# Side-chain changes in a minibinder against Arctia plantaginis phospholipase A2

The surface covered by the binder on phospholipase A2 from Arctia plantaginis comprised a largely nonpolar helical face, the loops around it and the edge of a strand. The binder was a helical miniprotein of 78 residues.

Target sequence: MMNLCTKWCGAGNIADGYEDLGTEIEADMCCRDHDNCPEVIPGGETRHNLTNTVFYSRLSCHCDNTFHRCLKSADTRAANIIGNIYFNALQTKCYRKDYPILKCTKRGGWFNTKCLAYSYDTKAEQQYQWFDVKEF

Starting binder sequence: MDEEEFFKRLAKLFRIYGDLEQYEKFKKKLKKLFDEFMKDAKKNGLDSEDLEFLYKVMERLAAYIVKEYEEYKKKKKQ

Folding the sequences together gives this model.
């Protein structure tokens, strides 16, 4: 899996001062934690009877929600740009086990295409499903 | 264009081309979008430090996308 944090934050040689990248250190820690998510479905693969149809990895909702909170808490220019790209632009989904979705009850996002809230069939068995990631 | 418009156009590219094996079209359109965004940012008077930061972010996004696609291709290659 690509280490987004290493590429994004320019880790490694810090002759110009790693503290000059301090505005990106908080975002880098969020990215590193996110990259260590053990719950992943790589691009094109099927796990839990879920097929990831995009070329990039998709993660559990737990990992993505943690990432969202981490970036919001950091509140740096880098964190905000990364969050906008990942949650708003990438059009990705996360997965979790939950009751089957009956319908989307609230829409959002720039094109009103993202589901922000769901209703569930609480009388059926829980299953792994795709969910839209939160807005950032 | 401003950042919000850039993100909206980026989202459209992922929605149209992210679910299909149209990576070459995606890459071409992404490069065009980056060039347009950076040209407008320079024209609208962003200082050189902000431009350099935005350029780094765009390069890293492109590198991330290329990396993910290359790993996908390796797994589909027998």
């Amino acid at each position: 899996m690509m280490n987004l944090c290493t590429k994004w934050c320019g880790a490694g040689n810090i002759a110009d001062g790693y503290e000059d990248l301090g505005t990106e250190i908080e975002a880098d820690m969020c990215c590193r934690d996110h990259d260590n998510c053990p719950e992943v479905i790589p691009g094109g693969e099927t796990r839990h009877n879920l097929t990831n149809t995009v070329f990039y990895s998709r993660l559990s909702c737990h990992c993505d929600n943690t990432f969202h909170r981490c970036l919001k808490s950091a509140d740096t220019r880098a964190a905000n740009i990364i969050g906008n790209i990942y949650f708003n632009a990438l059009q990705t989904k996360c997965y979790r086990k939950d009751y089957p979705i009956l319908k989307c009850t609230k829409r959002g996002g720039w094109f009103n295409t993202k589901c922000l809230a769901y209703s569930y069939d609480t009388k059926a068995e829980q299953q792994y499903q795709w969910f839209d990631v939160k807005e950032f | 264009m401003d950042e919000e418009e850039f993100f909206k156009r980026l989202a459209k590219l992922f929605r149209i081309y992210g679910d299909l094996e149209q990576y070459e079209k995606f890459k071409k359109k992404l490069k065009k979008l980056f060039d347009e965004f950076m040209k407008d940012a320079k024209k609208n008077g962003l200082d050189s430090e902000d431009l350099e930061f935005l350029y780094k972010v765009m390069e890293r996004l492109a590198a991330y996308i290329v990396k993910e696609y290359e790993e996908y291709k390796k797994k589909k290659k027998q």

Initially, the binder's first helix lay against target Ile81, Ile85, Ala89, Trp110 and Phe111, while its third helix ran from target Ile81 past Trp8 and Phe55 to Glu45. All structures and effects described here were computed by predicting each complex and rating its interface, and none was measured.

Each candidate was built on and compared with the reference, the best design up to that point. Changes were carried forward only when a candidate became the new reference.

## 1. Ile65Met

In the Ile65Met variant, predicted recognition of the target was about equal to that of the reference. Both side chains packed against target Phe55 from the binder's third helix. A flexible nonpolar chain apparently served as well as a branched one beside this ring.

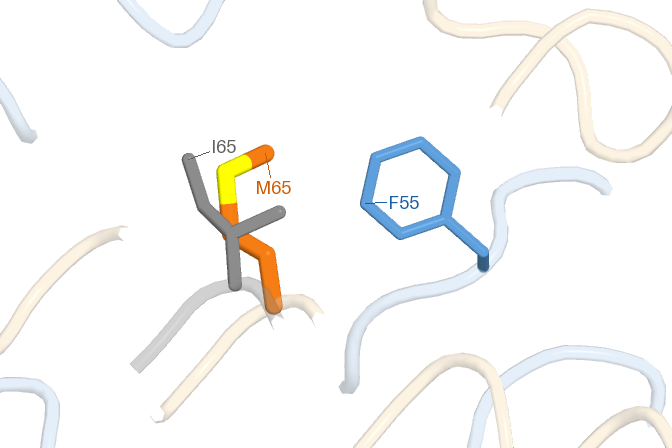
Ile65Met beside target Phe55, with the old side chain gray, the new one orange and target residues blue. Throughout, dashed lines are the polar contacts of just the one model drawn; the discussion ignores those that don't recur across predictions.

## 2. Phe53Ala

Phe53Ala could be regarded as neutral for predicted binding. The phenylalanine, in the third helix, had rested on target Glu24, Ala78 and Ile81, whereas alanine only grazed Ile81. Neighboring binder Leu54 moved into contact with Ile81, which may have offset the loss of the ring.

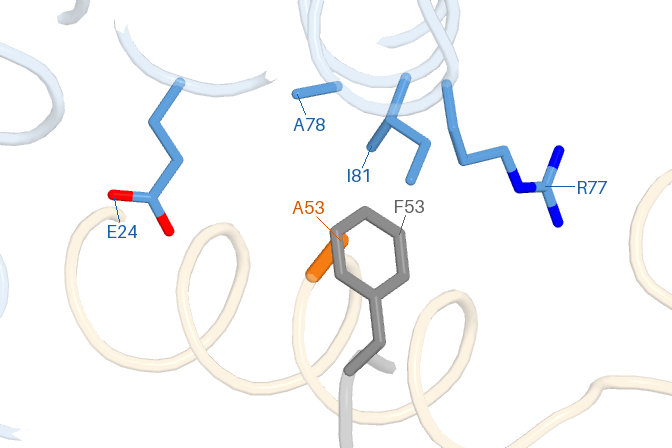
Phe53Ala with target Glu24, Arg77, Ala78 and Ile81.

## 3. Glu68Arg

Glu68Arg weakened predicted binding. Glutamate at this third-helix position had lain against target Phe55 and Tyr56, but arginine retained only Phe55. Binder Arg60 also shifted from target Trp8 to Gly10. The longer, positively charged side chain probably fitted this loop less well, although length and charge could not be separated.

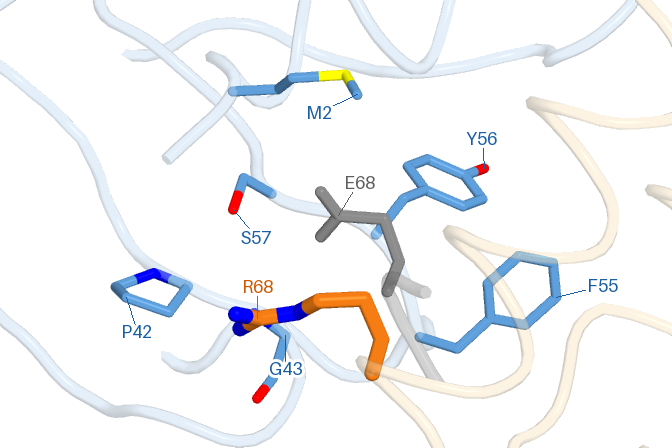
Glu68Arg with target Pro42, Gly43, Phe55, Tyr56 and Ser57.

## 4. Lys75Arg

For Lys75Arg, the model expected binding to rise sharply. Near the end of the third helix, lysine had formed a salt bridge with target Glu45. Arginine kept it, packed against target Pro42 and Glu45, and hydrogen-bonded to the backbone of Gly43. Its broad guanidinium group plausibly allowed it to engage the acid and the backbone together. This candidate became the reference.

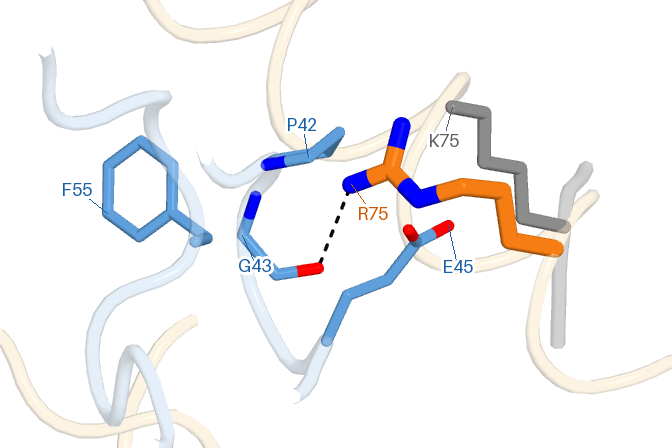
Lys75Arg with target Pro42, Gly43, Glu45 and Phe55.

## 5. Leu54Phe

Predicted recognition by the Leu54Phe variant was about the same as by the reference. Leucine and phenylalanine alike only brushed target Arg77 from the third helix, so the larger ring seemed to find little additional surface to cover.

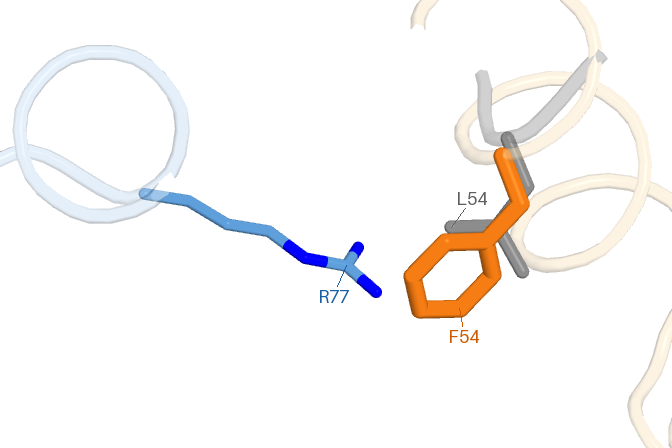
Leu54Phe near target Arg77.

## 6. Gly18Trp

Gly18Trp amounted to a downgrade in predicted binding. The glycine, at the end of the first helix, had made only glancing contact with target Val54 and Phe55. Tryptophan packed on Val54, but binder Phe14 lost target Tyr56 and Gln91, and binder Leu20 lost target Thr53. The bulky indole appeared to gain its contact at its neighbors' expense.

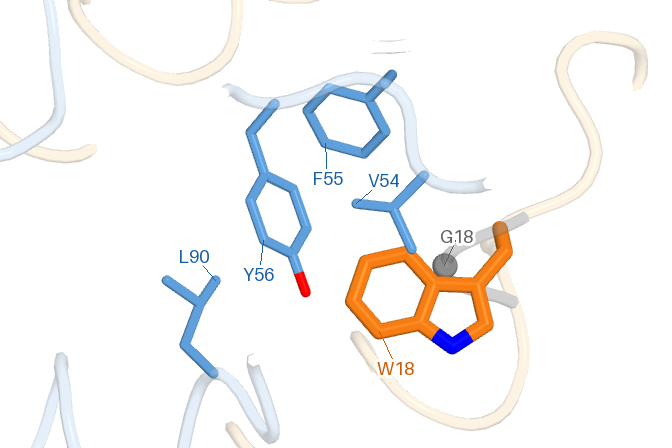
Gly18Trp with target Val54, Phe55, Tyr56 and Leu90.

## 7. Ala11Gly, Lys12Arg and Leu20Ile

Together, Ala11Gly, Lys12Arg and Leu20Ile had no appreciable effect on predicted binding. In the first helix, glycine gave up most of alanine's packing on target Ala89, Trp110 and Phe111, while arginine settled onto Phe111, which lysine had scarcely reached. In the following loop, isoleucine preserved contact with target Thr53, Val54 and Phe55 and added a hydrogen bond between its backbone and that of Thr53. Gains and losses may have cancelled, but the individual effects were unresolved.

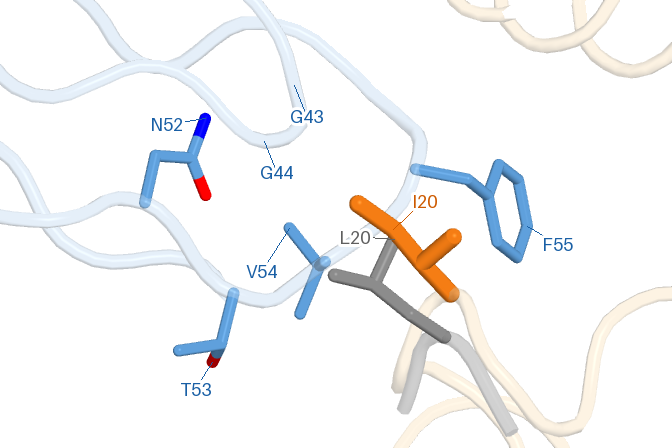
Leu20Ile with target Asn52, Thr53, Val54 and Phe55.

## 8. Leu54Pro

For Leu54Pro, the model expected binding to hold. Proline lacked even leucine's marginal contact with target Arg77. Binder Asp50 lost its salt bridge to that arginine, while binder Val57 gained contact with target Ile81. Tolerance of a residue that often disturbs helices suggested that position 54 contributed little in this reference.

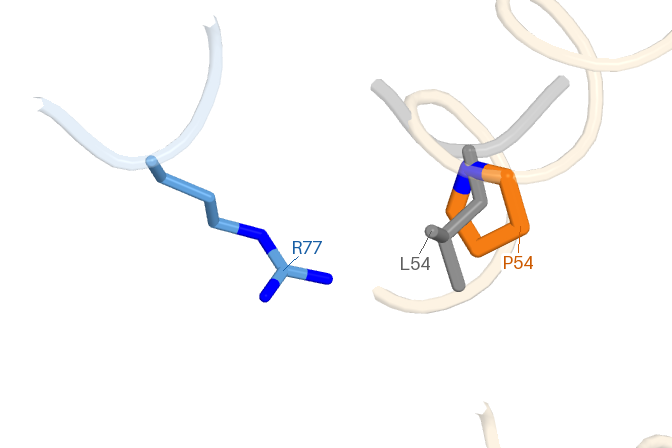
Leu54Pro near target Arg77.

## 9. Ala11Val

In the Ala11Val variant, predicted recognition was poorer than in the reference. Valine retained alanine's contacts with target Ala89, Trp110 and Phe111 and also reached Gln91. Along the same helix, however, binder Glu3, Phe7 and Leu10 lost target Arg77, Ile81 and Ile85, respectively. The branched side chain probably kept the helix from seating closely.

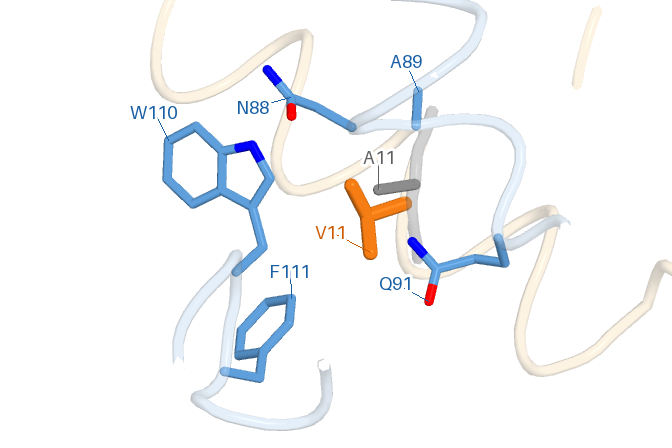
Ala11Val with target Asn88, Ala89, Gln91, Trp110 and Phe111.

## 10. Ala11Phe

Ala11Phe represented a large downgrade in predicted binding. The new residue kept alanine's partners and added target Gln91 and Thr113, but binder Phe14 lost target Tyr56 and Gln91, and binder Arg15 lost target Phe111. The progression from alanine through valine to phenylalanine suggested a site with little spare room, where a larger residue displaced useful contacts.

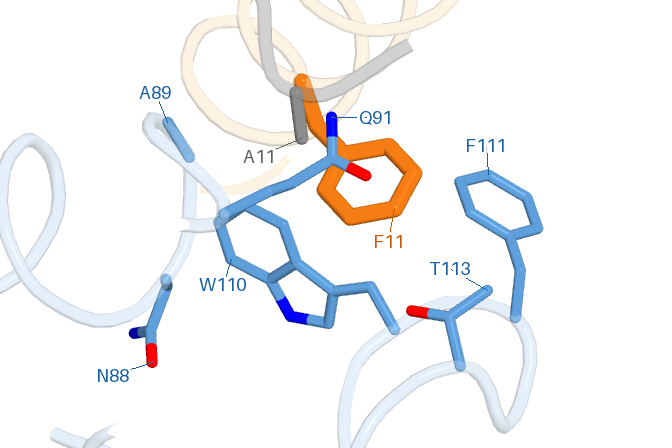
Ala11Phe with target Ala89, Gln91, Trp110, Phe111 and Thr113.

## 11. Tyr23Asn

Tyr23Asn greatly weakened predicted binding. The tyrosine, in the second helix, had packed against target Phe55. The variant could not be placed reliably on the target, so its contacts were not interpretable. A short polar amide was presumably a poor substitute for an aromatic ring beside Phe55.

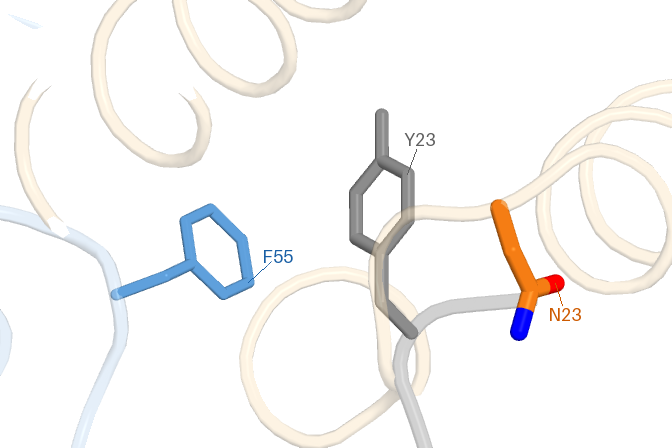
Tyr23Asn beside target Phe55, with the variant superimposed on the reference pose.

## 12. Arg60Ile

For Arg60Ile, the model expected binding to stay about level. From the third helix, arginine had contacted target Leu4 and Trp8 and hydrogen-bonded to the backbone of Lys7. Isoleucine packed on target Ile82 instead, and binder Lys56 formed a salt bridge with target Glu24. These new interactions may have compensated for those lost.

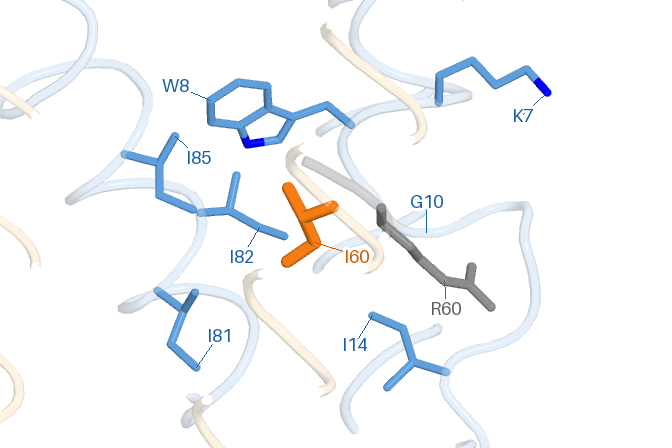
Arg60Ile with target Lys7, Trp8, Ile81, Ile82 and Ile85.

## 13. Tyr69Lys

Predicted recognition by the Tyr69Lys variant was far poorer than by the reference. This third-helix tyrosine had lain against target Phe55, whereas lysine made no lasting contact with the target. The binder shifted, and its Phe14, Leu20 and Leu61 lost target Gln91, Thr53 and Ile85, respectively. The ring therefore seemed to help position the whole binder.

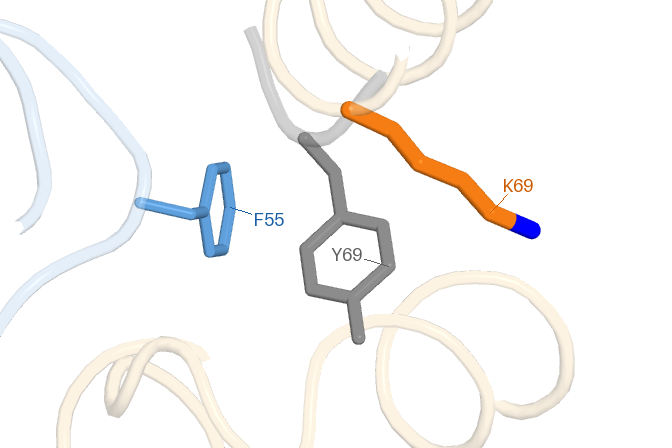
Tyr69Lys beside target Phe55.

## 14. Tyr72Glu

Tyr72Glu was a major downgrade in predicted binding. The tyrosine, late in the third helix, had covered target Gly43 and Gly44, where the absence of side chains lets a flat ring approach the backbone. Glutamate instead brought a negative charge close to target Glu45, and the binder changed position. Lost packing and charge repulsion probably both contributed.

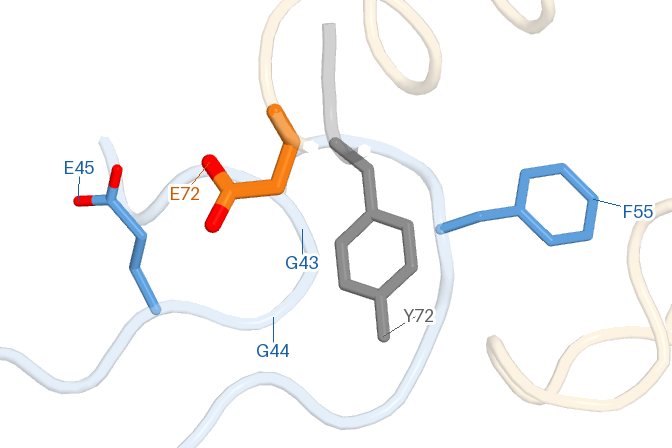
Tyr72Glu with target Gly43, Gly44, Glu45 and Phe55.

## 15. Tyr23Gly

Tyr23Gly markedly weakened predicted binding. Glycine offered nothing in place of the tyrosine's packing on target Phe55, and binder Phe14 lost target Gln91. Together with the asparagine result, this pointed to a need for the ring, although glycine could also have destabilized the second helix.

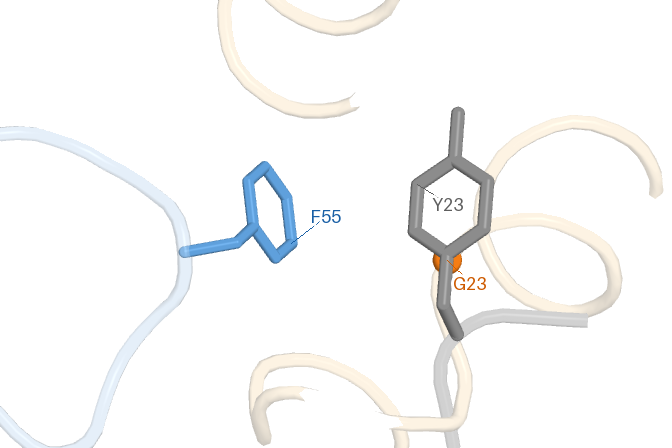
Tyr23Gly beside target Phe55.

## 16. Lys8Val, Leu54Asp and Arg60Tyr

For Lys8Val, Leu54Asp and Arg60Tyr combined, the model expected binding to fall steeply. Valine, in the first helix, kept lysine's contacts with target Trp110 and Phe111, while aspartate lost leucine's slight contact with target Arg77. Tyrosine packed on target Trp8, Ile82 and Ile85 but lacked arginine's hydrogen bond to the Lys7 backbone. That bond had also been absent in the tolerated Arg60Ile variant, so the contacts did not readily explain the decline, and no single change could be blamed.

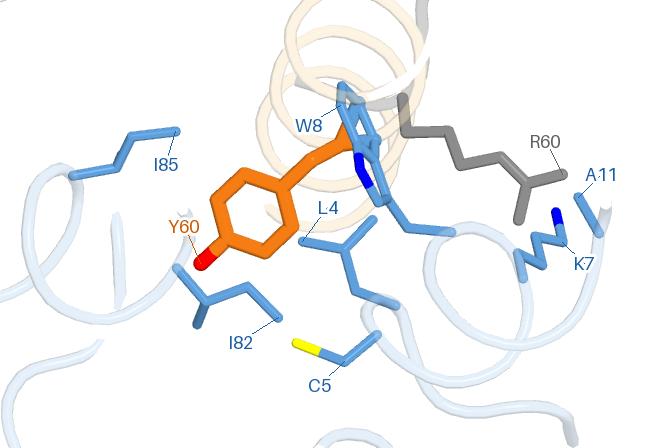
Arg60Tyr with target Leu4, Lys7, Trp8, Ile82 and Ile85.

## 17. Leu54Phe, Lys56Glu and Ile65Met

In the variant combining Leu54Phe, Lys56Glu and Ile65Met, predicted recognition was improved over the reference. Within the third helix, phenylalanine now packed on target Ile81, and methionine preserved the contact with target Phe55. Lysine had had no stable target partner, whereas glutamate lay against target Leu4 and Cys5 and hydrogen-bonded to the backbone of Cys5 and Thr6, as suits a carboxylate facing exposed amides.

The other two changes had been neutral singly in earlier designs, making Lys56Glu a plausible contributor, but it was never tested alone. All three were carried into the new reference.

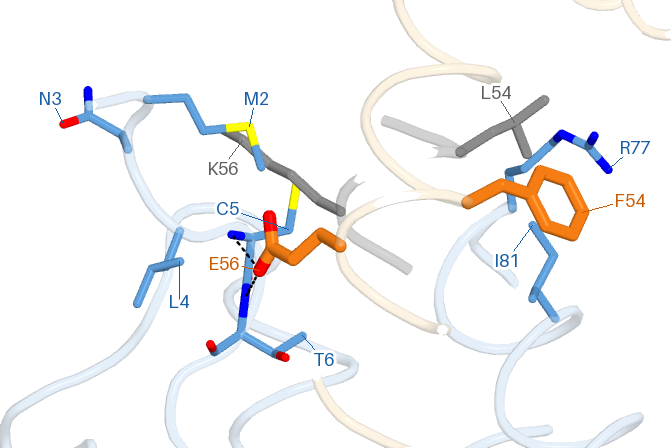
Lys56Glu and Leu54Phe with target Leu4, Cys5, Thr6, Arg77 and Ile81.

## 18. Tyr23Phe

Tyr23Phe amounted to an upgrade in predicted binding. Phenylalanine packed on target Phe55 as tyrosine had, and binder Glu68 gained contact with Phe55 and a hydrogen bond to the backbone of target Gly43. Given the asparagine and glycine results, the site appeared to favor the ring without needing the hydroxyl, whose removal may have allowed a closer fit. This candidate became the reference.

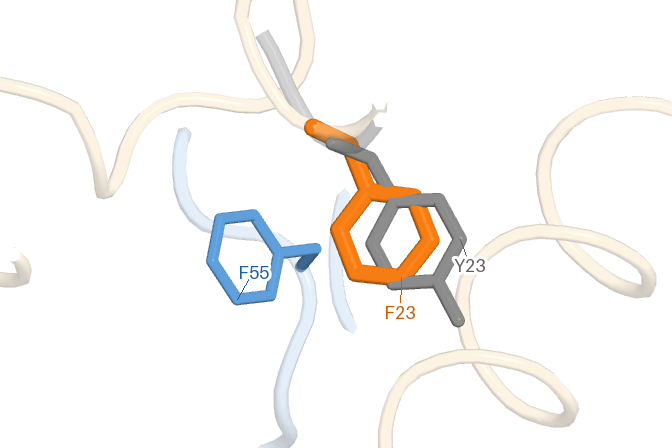
Tyr23Phe beside target Phe55.

## Final design and requirements of the target

The best design overall carried Tyr23Phe, Leu54Phe, Lys56Glu, Ile65Met and Lys75Arg. Its interface was modelled with confidence, and its predicted binding was far better than that of the starting design.

Final binder sequence: MDEEEFFKRLAKLFRIYGDLEQFEKFKKKLKKLFDEFMKDAKKNGLDSEDLEFFYEVMERLAAYMVKEYEEYKKRKKQ

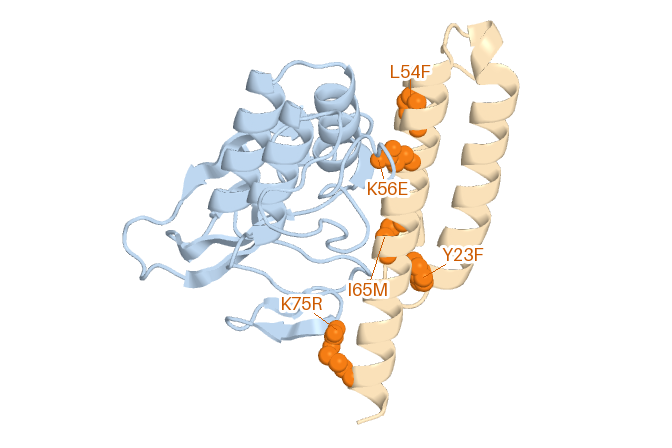
The final complex, with the target pale blue, the binder pale orange and side chains differing from the start as orange spheres.

The predictions favored a nonpolar enclosure around target Phe55, formed in the final design by binder Phe14, Leu20, Phe23, Phe26 and Met65. Aromatic rings were preferred at binder positions 23 and 69, with phenylalanine best at 23, while isoleucine and methionine both served at 65. Nearby, the target segment from Pro42 to Glu45 was best matched by binder Tyr72 over the glycines and Arg75 against the acid and backbone.

Elsewhere, the predictions favored a small residue at binder position 11, facing target Ala89, Trp110 and Phe111, and glycine over tryptophan at 18. Binder Glu68, which ultimately hydrogen-bonded to target Gly43 and Ser57, was preferred to arginine. Binder Glu56 suited the backbone of target Cys5 and Thr6, although its benefit was not isolated. Positions 53, 54 and 60 each tolerated at least one very different side chain.

The changes to avoid, according to the predictions, were added bulk at binder positions 11 and 18, loss of the rings at 23, 69 and 72, arginine at 68, and a negative charge beside target Glu45.